# Nanobody swaps against an acyl-ACP thioesterase hotdog domain protein

The target was the acyl-ACP thioesterase N-terminal hotdog domain-containing protein from Flavobacteriaceae.

Target sequence: MEINPEIYEKQLVVKETHLDKQRHVNNVEYVQWVQDVAEEHWEARASEEQKSTVIWVVVRHEIDYKKEAFLGDTISLQTYVGEVTHVTSVRHVIIKNSETDKVLAEAKTTWCLLHAETKKPAKISEELKRVFLQ

Starting nanobody, numbered sequentially along the chain: EVQLVESGGGVVQPGGSLRLSCAASGSLFDIEELYWYRQAAGIERELIATISDEGSTYYVDSVKGRFTISRDNSENTMYLQMNSLRAEDTGLYYCAALDVTEEGFDWYWGQGTLVTVSS

Here is the predicted structure of the unmutated complex.
């Protein structure tokens, strides 16, 4: 039996508050969506003990902007955790227009695990790795 | 503050070997994890291997079994032994360190060393 990363999905609709002066979705909003879906995935899968004893902090975003999004577009966010190292993980997020299926942006986010109390790096245990697996 | 300098890149035939070094000019003592990244022309920098302060290693699938990461804290140096090189391994290889403290975090990156695999 092979264990694969869980793909977590959510949708949202582009609103006026997401737009820049050119009436396109502000590139900063794509970054916000990347962080939001990552936090939602963690909150949905982690135990209460895990959530109280460790925190994740972003240490690197890598984002390719491919296509613009506009008011009223329905956005699909798909995310999974790929590479898991000693104290970091790399999360992948694909942002698509859900109606056209076109990719709008792709992101890789490096998250570092910290002990909630000390704020020092914490080892990503085997149990913690399973949080993001099917 | 840590400065990282890679060396050991060069031109090699497919199937060949190279050993990269990453020398640090500051202390690596408190750094929990060290990284090798590579960047092929026209694409994003990608993680390829890591090593923890305790010696635990991680490799992405494309290099597993061919590359070996190691560190020598007494020499303040990290290494990447690359065997069975392929054309797709061509790229600029960076070492990196992530230093996380109570006050925040810092990434330290080397300038990169070029590896070219060609016949």
């Amino acid at each position: 039996m092979e264990i694969n990363p869980e793909i977590y999905e959510k949708q949202l609709v582009v609103k006026e508050t997401h737009l820049d002066k050119q009436r396109h979705v502000n590139n900063v909003e794509y970054v916000q969506w990347v962080q939001d879906v990552a936090e939602e995935h963690w909150e949905a899968r982690a135990s209460e003990e895990q959530k109280s004893t460790v925190i994740w902090v972003v240490v690197r975003h890598e984002i390719d902007y491919k296509k613009e999004a506009f008011l009223g577009d329905t956005i699909s966010l798909q995310t999974y955790v790929g590479e898991v190292t000693h104290v970091t993980s790399v999360r992948h997020v694909i942002i698509k227009n859900s109606e056209t299926d076109k990719v709008l942006a792709e992101a890789k986010t490096t998250w570092c695990l910290l002990h909630a109390e000390t704020k020092k790096p914490a080892k990503i245990s085997e149990e913690l790795k399973r949080v993001f697996l099917q | 503050e840590v400065q990282l300098v890679e060396s050991g890149g060069g031109v090699v035939q497919p199937g060949g070997s190279l050993r990269l070094s990453c020398a640090a000019s500051g202390s690596l003592f408190d750094i929990e994890e060290l990284y090798w990244y590579r960047q092929a022309a026209g694409i994003e920098r990608e993680l390829i291997a890591t090593i923890s302060d305790e010696g635990s290693t991680y490799y992405v699938d494309s290099v597993k079994g061919r590359f070996t990461i190691s560190r020598d804290n007494s020499e303040n140096t990290m290494y990447l032994q690359m065997n069975s090189l392929r054309a797709e391994d061509t790229g600029l290889y960076y070492c990196a360190a992530l230093d996380v403290t109570e006050e925040g975090f810092d990434w330290y990156w080397g300038q990169g060393t070029l590896v070219t695999v060609s016949s």

All structures and binding effects described here were computed, not measured in a laboratory.

## E32Y/W107A

In the starting design, the initial reference, binder E32 in CDR1 lay against target P121. W107 in CDR3 contacted target V59 and R60 and hydrogen-bonded to the V59 backbone. The predicted binding outlook for E32Y/W107A was strongly negative. The variant could not be placed reliably on the target. Removing the indole plausibly cost both packing and a hydrogen bond, though E32Y may have contributed.

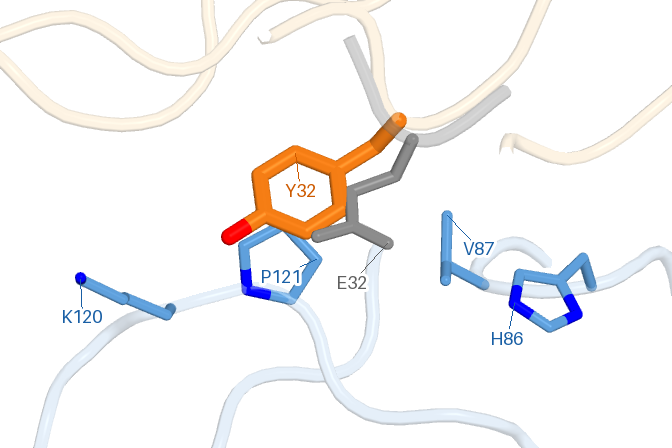
E32Y laid onto the reference pose, with the old side chain gray, the new one orange and target H86, V87, K120 and P121 blue. These views use one predicted model apiece and draw its polar contacts as dashes; the text follows the consensus of the predictions, so the two can differ.

## E33D/F105W

Binder E33 hydrogen-bonded to target T85 and the backbone of H86 and V87, while binder F105 rested on target V59. The modelled affinity of E33D/F105W trailed the reference's by far, and no dependable binding geometry emerged. The shorter aspartate may have failed to reach the target loop, or tryptophan may have been too bulky.

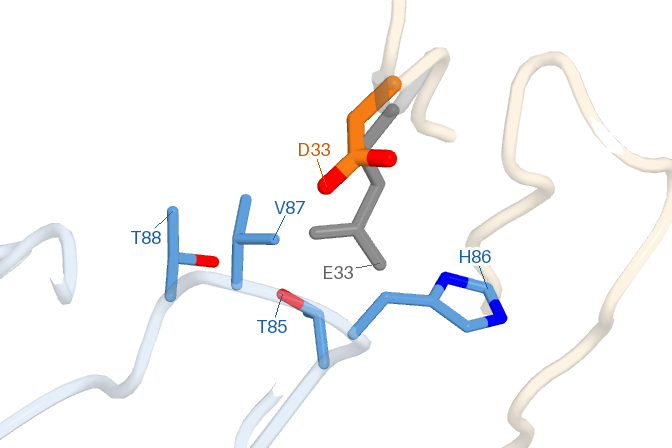
E33D beside target T85, H86, V87 and T88.

## L98M/T101F

In CDR3, L98 touched target V59 and C112, and T101 grazed target K119. With L98M/T101F, the complex was predicted to be much less stable. Its arrangement was uncertain, so crowding by the longer methionine or larger phenylalanine remained a guess.

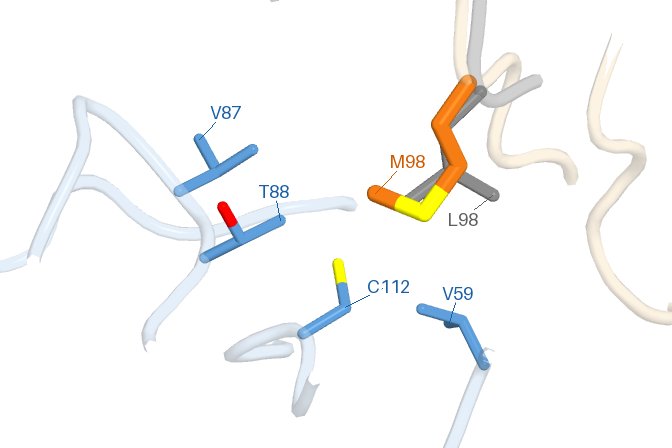
L98M with target V59, V87, T88 and C112.

## E32L/E33D

These swaps altered binder E32, against target P121, and binder E33, bonded to the target's T85–V87 loop. The variant was expected to hold the target far more weakly and had no trustworthy pose. Shortening E33 was again a suspect, but its effect could not be separated from losing the charge of E32.

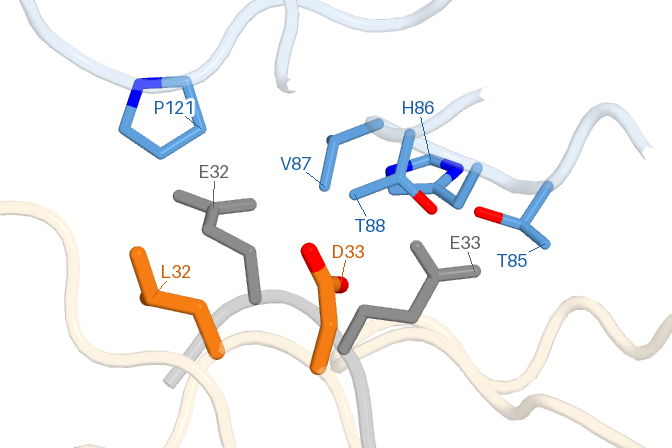
E32L/E33D laid onto the reference pose, near target T85, H86, V87 and P121.

## E54K/F105N

Binder E54 in CDR2 only brushed target H86, whereas binder F105 covered target V59. With E54K/F105N in place, computed binding fell sharply, and the binder's position was unresolved. Polar asparagine would be a poor partner for valine, and the charge reversal may have been unwelcome at a site bordered by lysines.

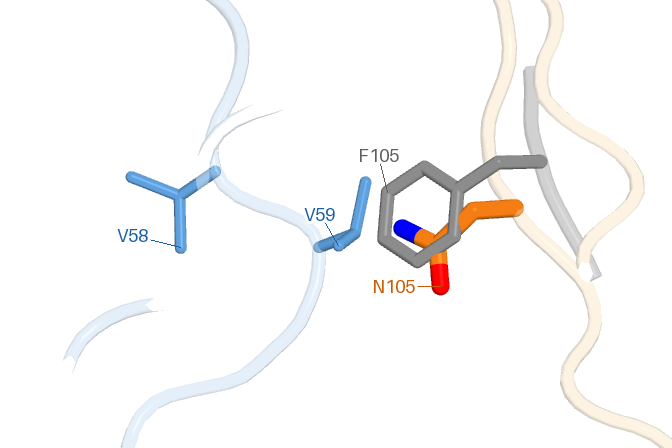
F105N beside target V58 and V59.

## Y58L/F105I

Binder Y58 in CDR2 stretched across target E83, V84 and T85, and binder F105 met target V59. The predicted outlook for Y58L/F105I was positive, and it became the reference.

L58 settled on target T85 and H86, while I105 kept the V59 contact. Binder E33 and T50 gained hydrogen bonds to target H86, and binder Y35 reached target T85. Binder R45 no longer sat near the like-charged target R60, although binder W109 lost its contact there and W107 its hydrogen bond. The smaller aliphatic side chains may have let the binder seat better against the loop, but neither swap was tested alone.

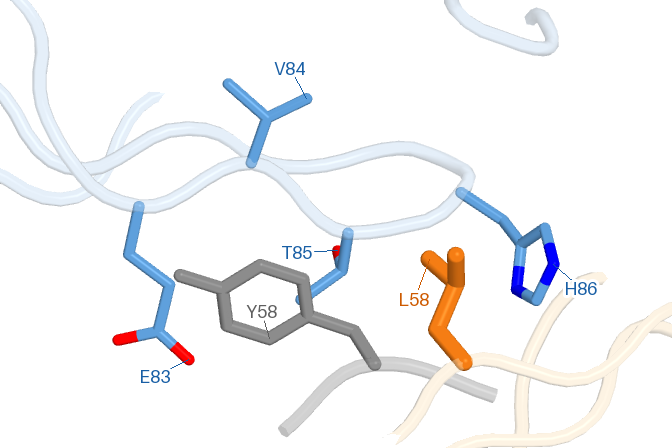
Y58L with target E83, V84, T85 and H86.

## Y35R/L58D

Binder Y35 and L58 both leaned on target T85, with L58 also touching target H86. The computed affinity of Y35R/L58D lagged far behind the new reference's. R35 hydrogen-bonded to target T85 and T88, but D58 scarcely reached H86, and binder E33 lost a hydrogen bond to that histidine. The new bonds probably could not repay the lost packing and the cost of drawing charges out of water.

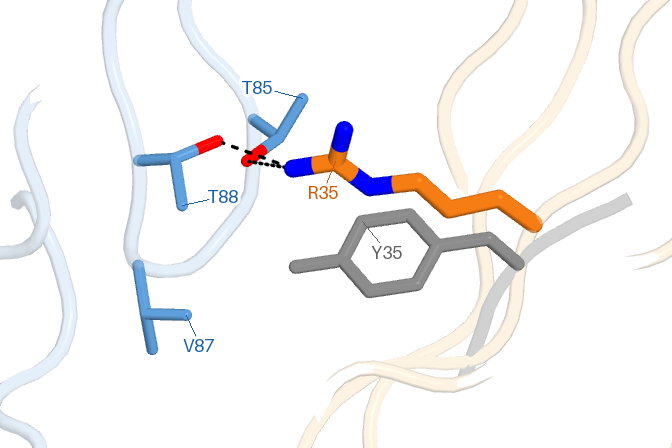
Y35R near target T85, V87 and T88.

## T50S/L58S

Binder T50 touched target T85 and hydrogen-bonded to H86, and binder L58 lay over both. Given T50S/L58S, the modelled complex was less stable. S50 retained only the T85 contact, and S58 bonded to the backbone of target V84. A salt bridge between binder D53 and target K123 also disappeared. Two serines likely offered too little nonpolar surface to the loop.

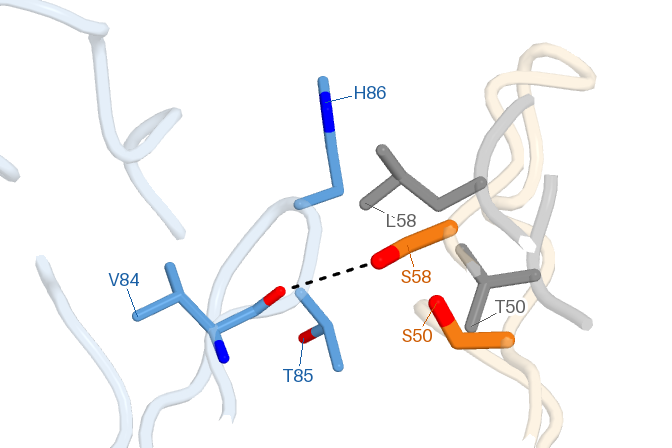
T50S/L58S beside target V84, T85 and H86.

## S52N/V100T

Binder S52 sat against target H86, and V100 in CDR3 nestled among target C112, L114 and P121. Adopting S52N/V100T was predicted to loosen the hold on the target. N52 still met H86, but T100 kept only P121, and the D53 salt bridge was lost. Threonine resembles valine in shape, so its hydroxyl may have been the problem in this nonpolar patch, though S52N could share the blame.

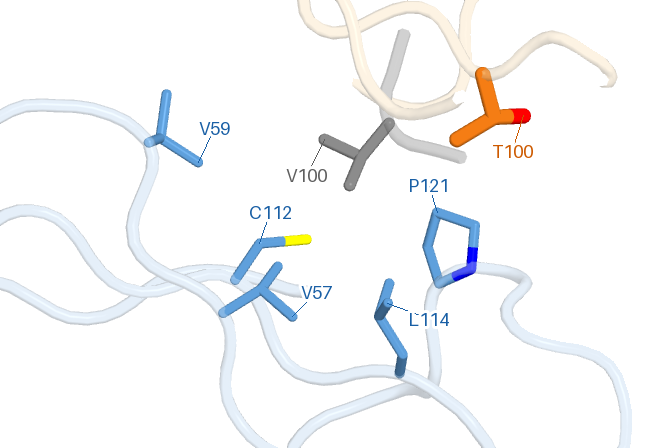
V100T with target V57, V59, C112, L114 and P121.

## I51Q/E102I

Binder I51 had only glancing contact with target H86, while binder E102 lay along target K119. With I51Q/E102I in place, predicted binding fell. Q51 remained marginal, I102 made no lasting contact, and binder V100 lost target L114. Glutamate plausibly suited the lysine better and helped position CDR3, although the swaps were not separated.

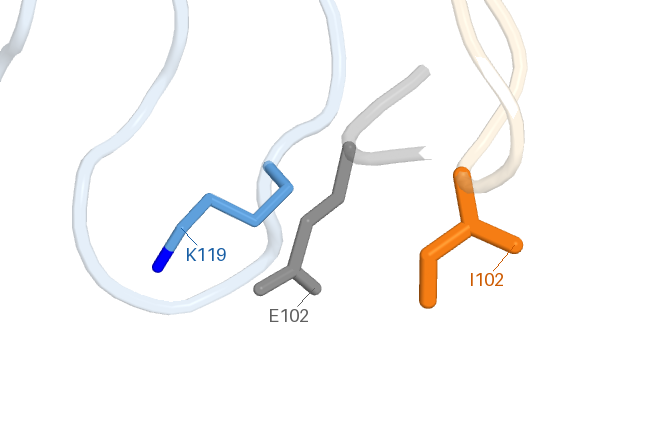
E102I and target K119.

## Y35F/L58I

Binder Y35 contacted target T85, and binder L58 contacted target T85 and H86. The computed outlook for Y35F/L58I was roughly neutral, and the reference was kept. Both replacements preserved those contacts, suggesting that nonpolar bulk mattered more than the tyrosine hydroxyl or the exact branching. New salt bridges from binder E32 and E44 to target K123 and K108, respectively, brought no evident net gain.

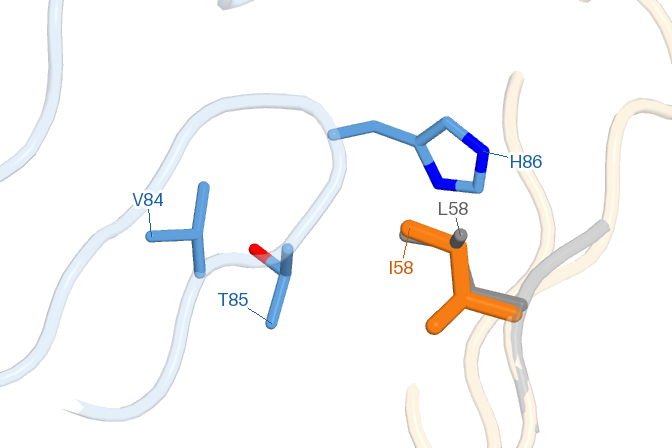
L58I near target V84, T85 and H86.

## E32W/S56L

Binder E32 rested on target P121 and K123, while binder S56 touched target H86 and made a backbone hydrogen bond to it. The predicted affinity of E32W/S56L fell short of the reference's. W32 contacted target K120 and P121, and L56 met H86 without the hydrogen bond. Binder L98 and V100 lost target V59 and L114, respectively, so the added bulk may have shifted CDR3, at a cost that new contacts elsewhere did not cover.

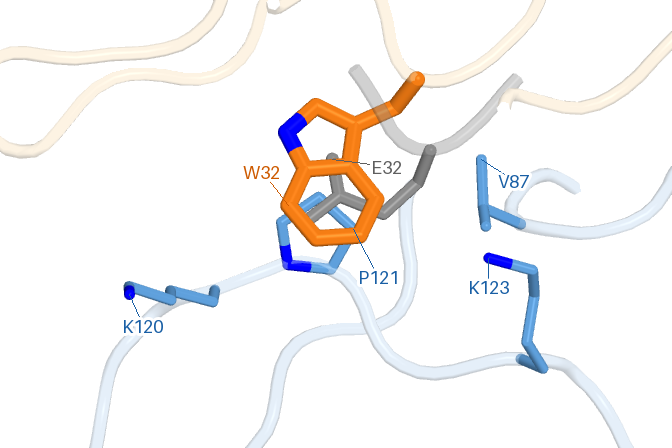
E32W with target V87, K120, P121 and K123.

## L98T/T101S

Binder L98 pressed against target V59, and binder T101 skimmed target K119. Once the binder acquired L98T/T101S, the complex was expected to be far less stable. No reliable structure was available to explain this, but a short, polar threonine would be a poor substitute for leucine against valine.

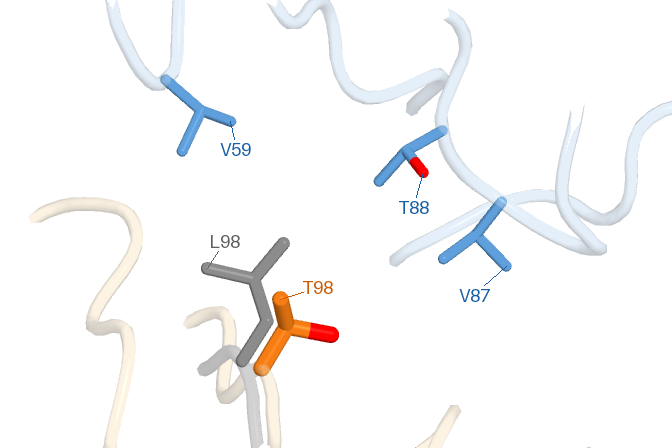
L98T near target V59, V87 and T88.

## L98N/I105V

Binder L98 and I105 shared target V59 as a partner. With L98N/I105V adopted, the target was predicted to be held much more weakly, and the binding mode was unclear. Both swaps removed hydrophobic surface, which probably left the target strand poorly covered.

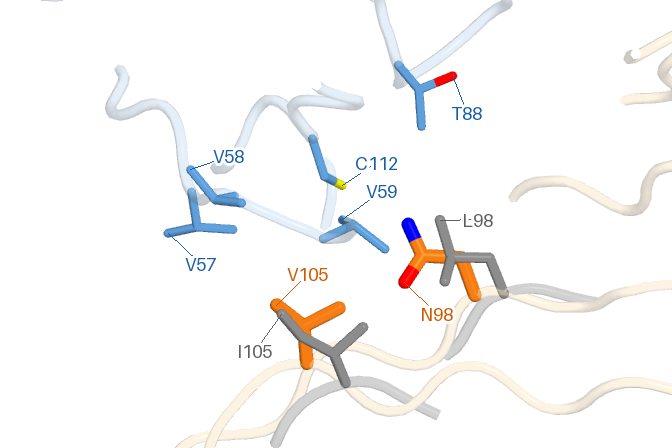
L98N/I105V with target V57, V58, V59, T88 and C112.

## I51L/S56E

Binder I51 hardly reached target H86, whereas binder S56 met it through both packing and a backbone hydrogen bond. Under I51L/S56E, modelled binding declined. L51 had no persistent contact, while E56 touched H86 and formed a salt bridge with target K123. However, binder positions 50 and 56 both lost their hydrogen bonds to H86, which apparently outweighed the added charge pair.

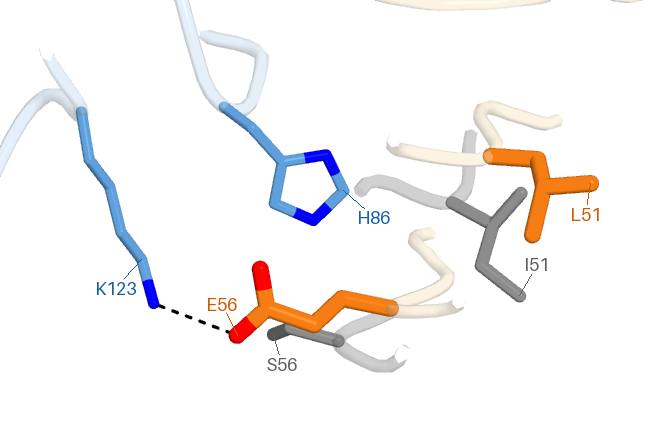
I51L/S56E with target H86 and K123.

## E33D/S56M

Binder E33 hydrogen-bonded along target T85, H86 and V87, and the backbone of binder S56 also bonded to H86. The predicted outlook for E33D/S56M was strongly negative, with no convincing placement on the target. Every variant carrying E33D had fared this way, which implicated glutamate's extra reach without isolating it.

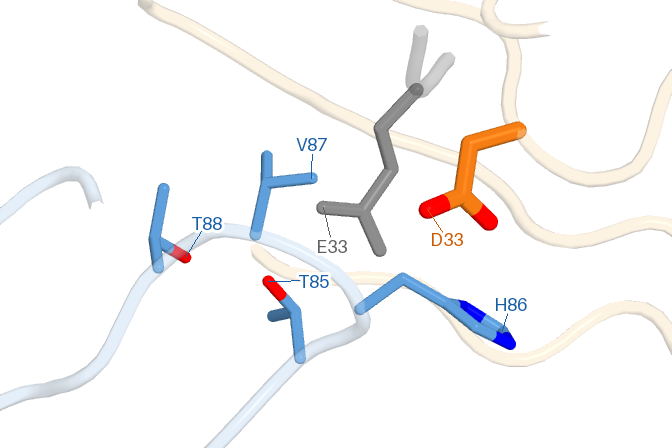
E33D shown with target T85, H86, V87 and T88.

## I31L/T101S

Binder I31 in CDR1 had no consistent target contact, and binder T101 only grazed target K119. The computed affinity of I31L/T101S exceeded that of the reference, which it replaced. Neither new residue engaged the target steadily, so the contacts did not explain the gain. A subtle change in the binder's loop shapes was one possibility.

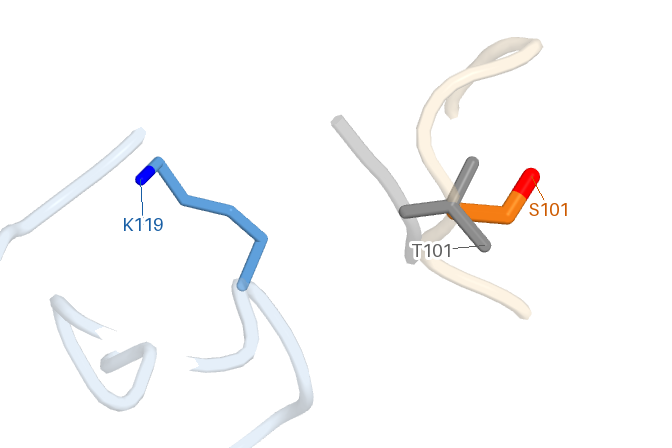
T101S and target K119.

## Y35N/I105M

Binder Y35 lay against target T85, and binder I105 against target V59. With Y35N/I105M, the complex was predicted to be less stable than the updated reference. M105 spanned target V57 and V59, but N35 made no steady contact, and binder E33 lost its packing against T85. Removing the aromatic ring may have cost more at the loop than methionine could add at the strand.

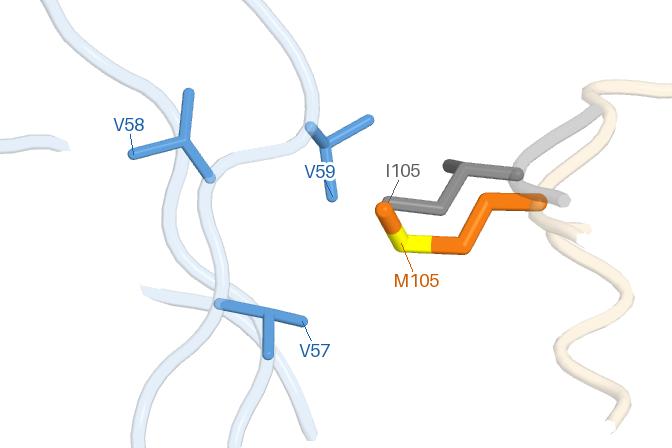
I105M beside target V57, V58 and V59.

## The final design: I31L/Y58L/T101S/F105I

The best design combined Y58L/F105I with I31L/T101S and was predicted to bind far better than the start. Its interface was modelled with moderate confidence.

Final sequence: EVQLVESGGGVVQPGGSLRLSCAASGSLFDLEELYWYRQAAGIERELIATISDEGSTLYVDSVKGRFTISRDNSENTMYLQMNSLRAEDTGLYYCAALDVSEEGIDWYWGQGTLVTVSS

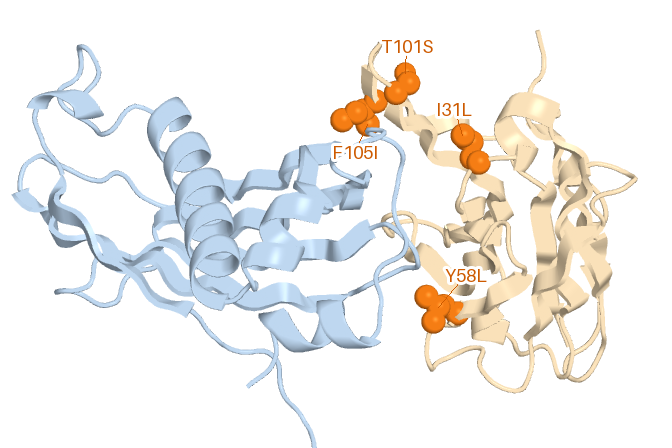
The whole final complex, with the target pale blue, the binder pale orange and the side chains changed by I31L/Y58L/T101S/F105I as orange spheres.

## What this target wants from a binder

Because swaps came in pairs, preferences at single positions remained inferences. At the target's T85–V87 loop, the predictions favored hydrogen bonds from a full-length glutamate at binder position 33, threonine at 50 and the backbone of a small serine at 56. Around these bonds they favored an aromatic ring at 35 and leucine or isoleucine at 58.

On the nonpolar surface formed by target V59, C112, L114 and P121, they favored hydrophobic CDR3 residues: L98, V100, I105 and W107. The best design also kept acidic E32, D53 and E54 beside target K123, the last two in salt bridges.

The predictions argued against shortening binder E33, enlarging S56, making E32 hydrophobic, or putting polar or charged side chains in place of the packing residues at 35, 58, 98, 100 and 105. Extra hydrogen bonds and salt bridges did not rescue variants that disturbed the contacts around target T85 and H86.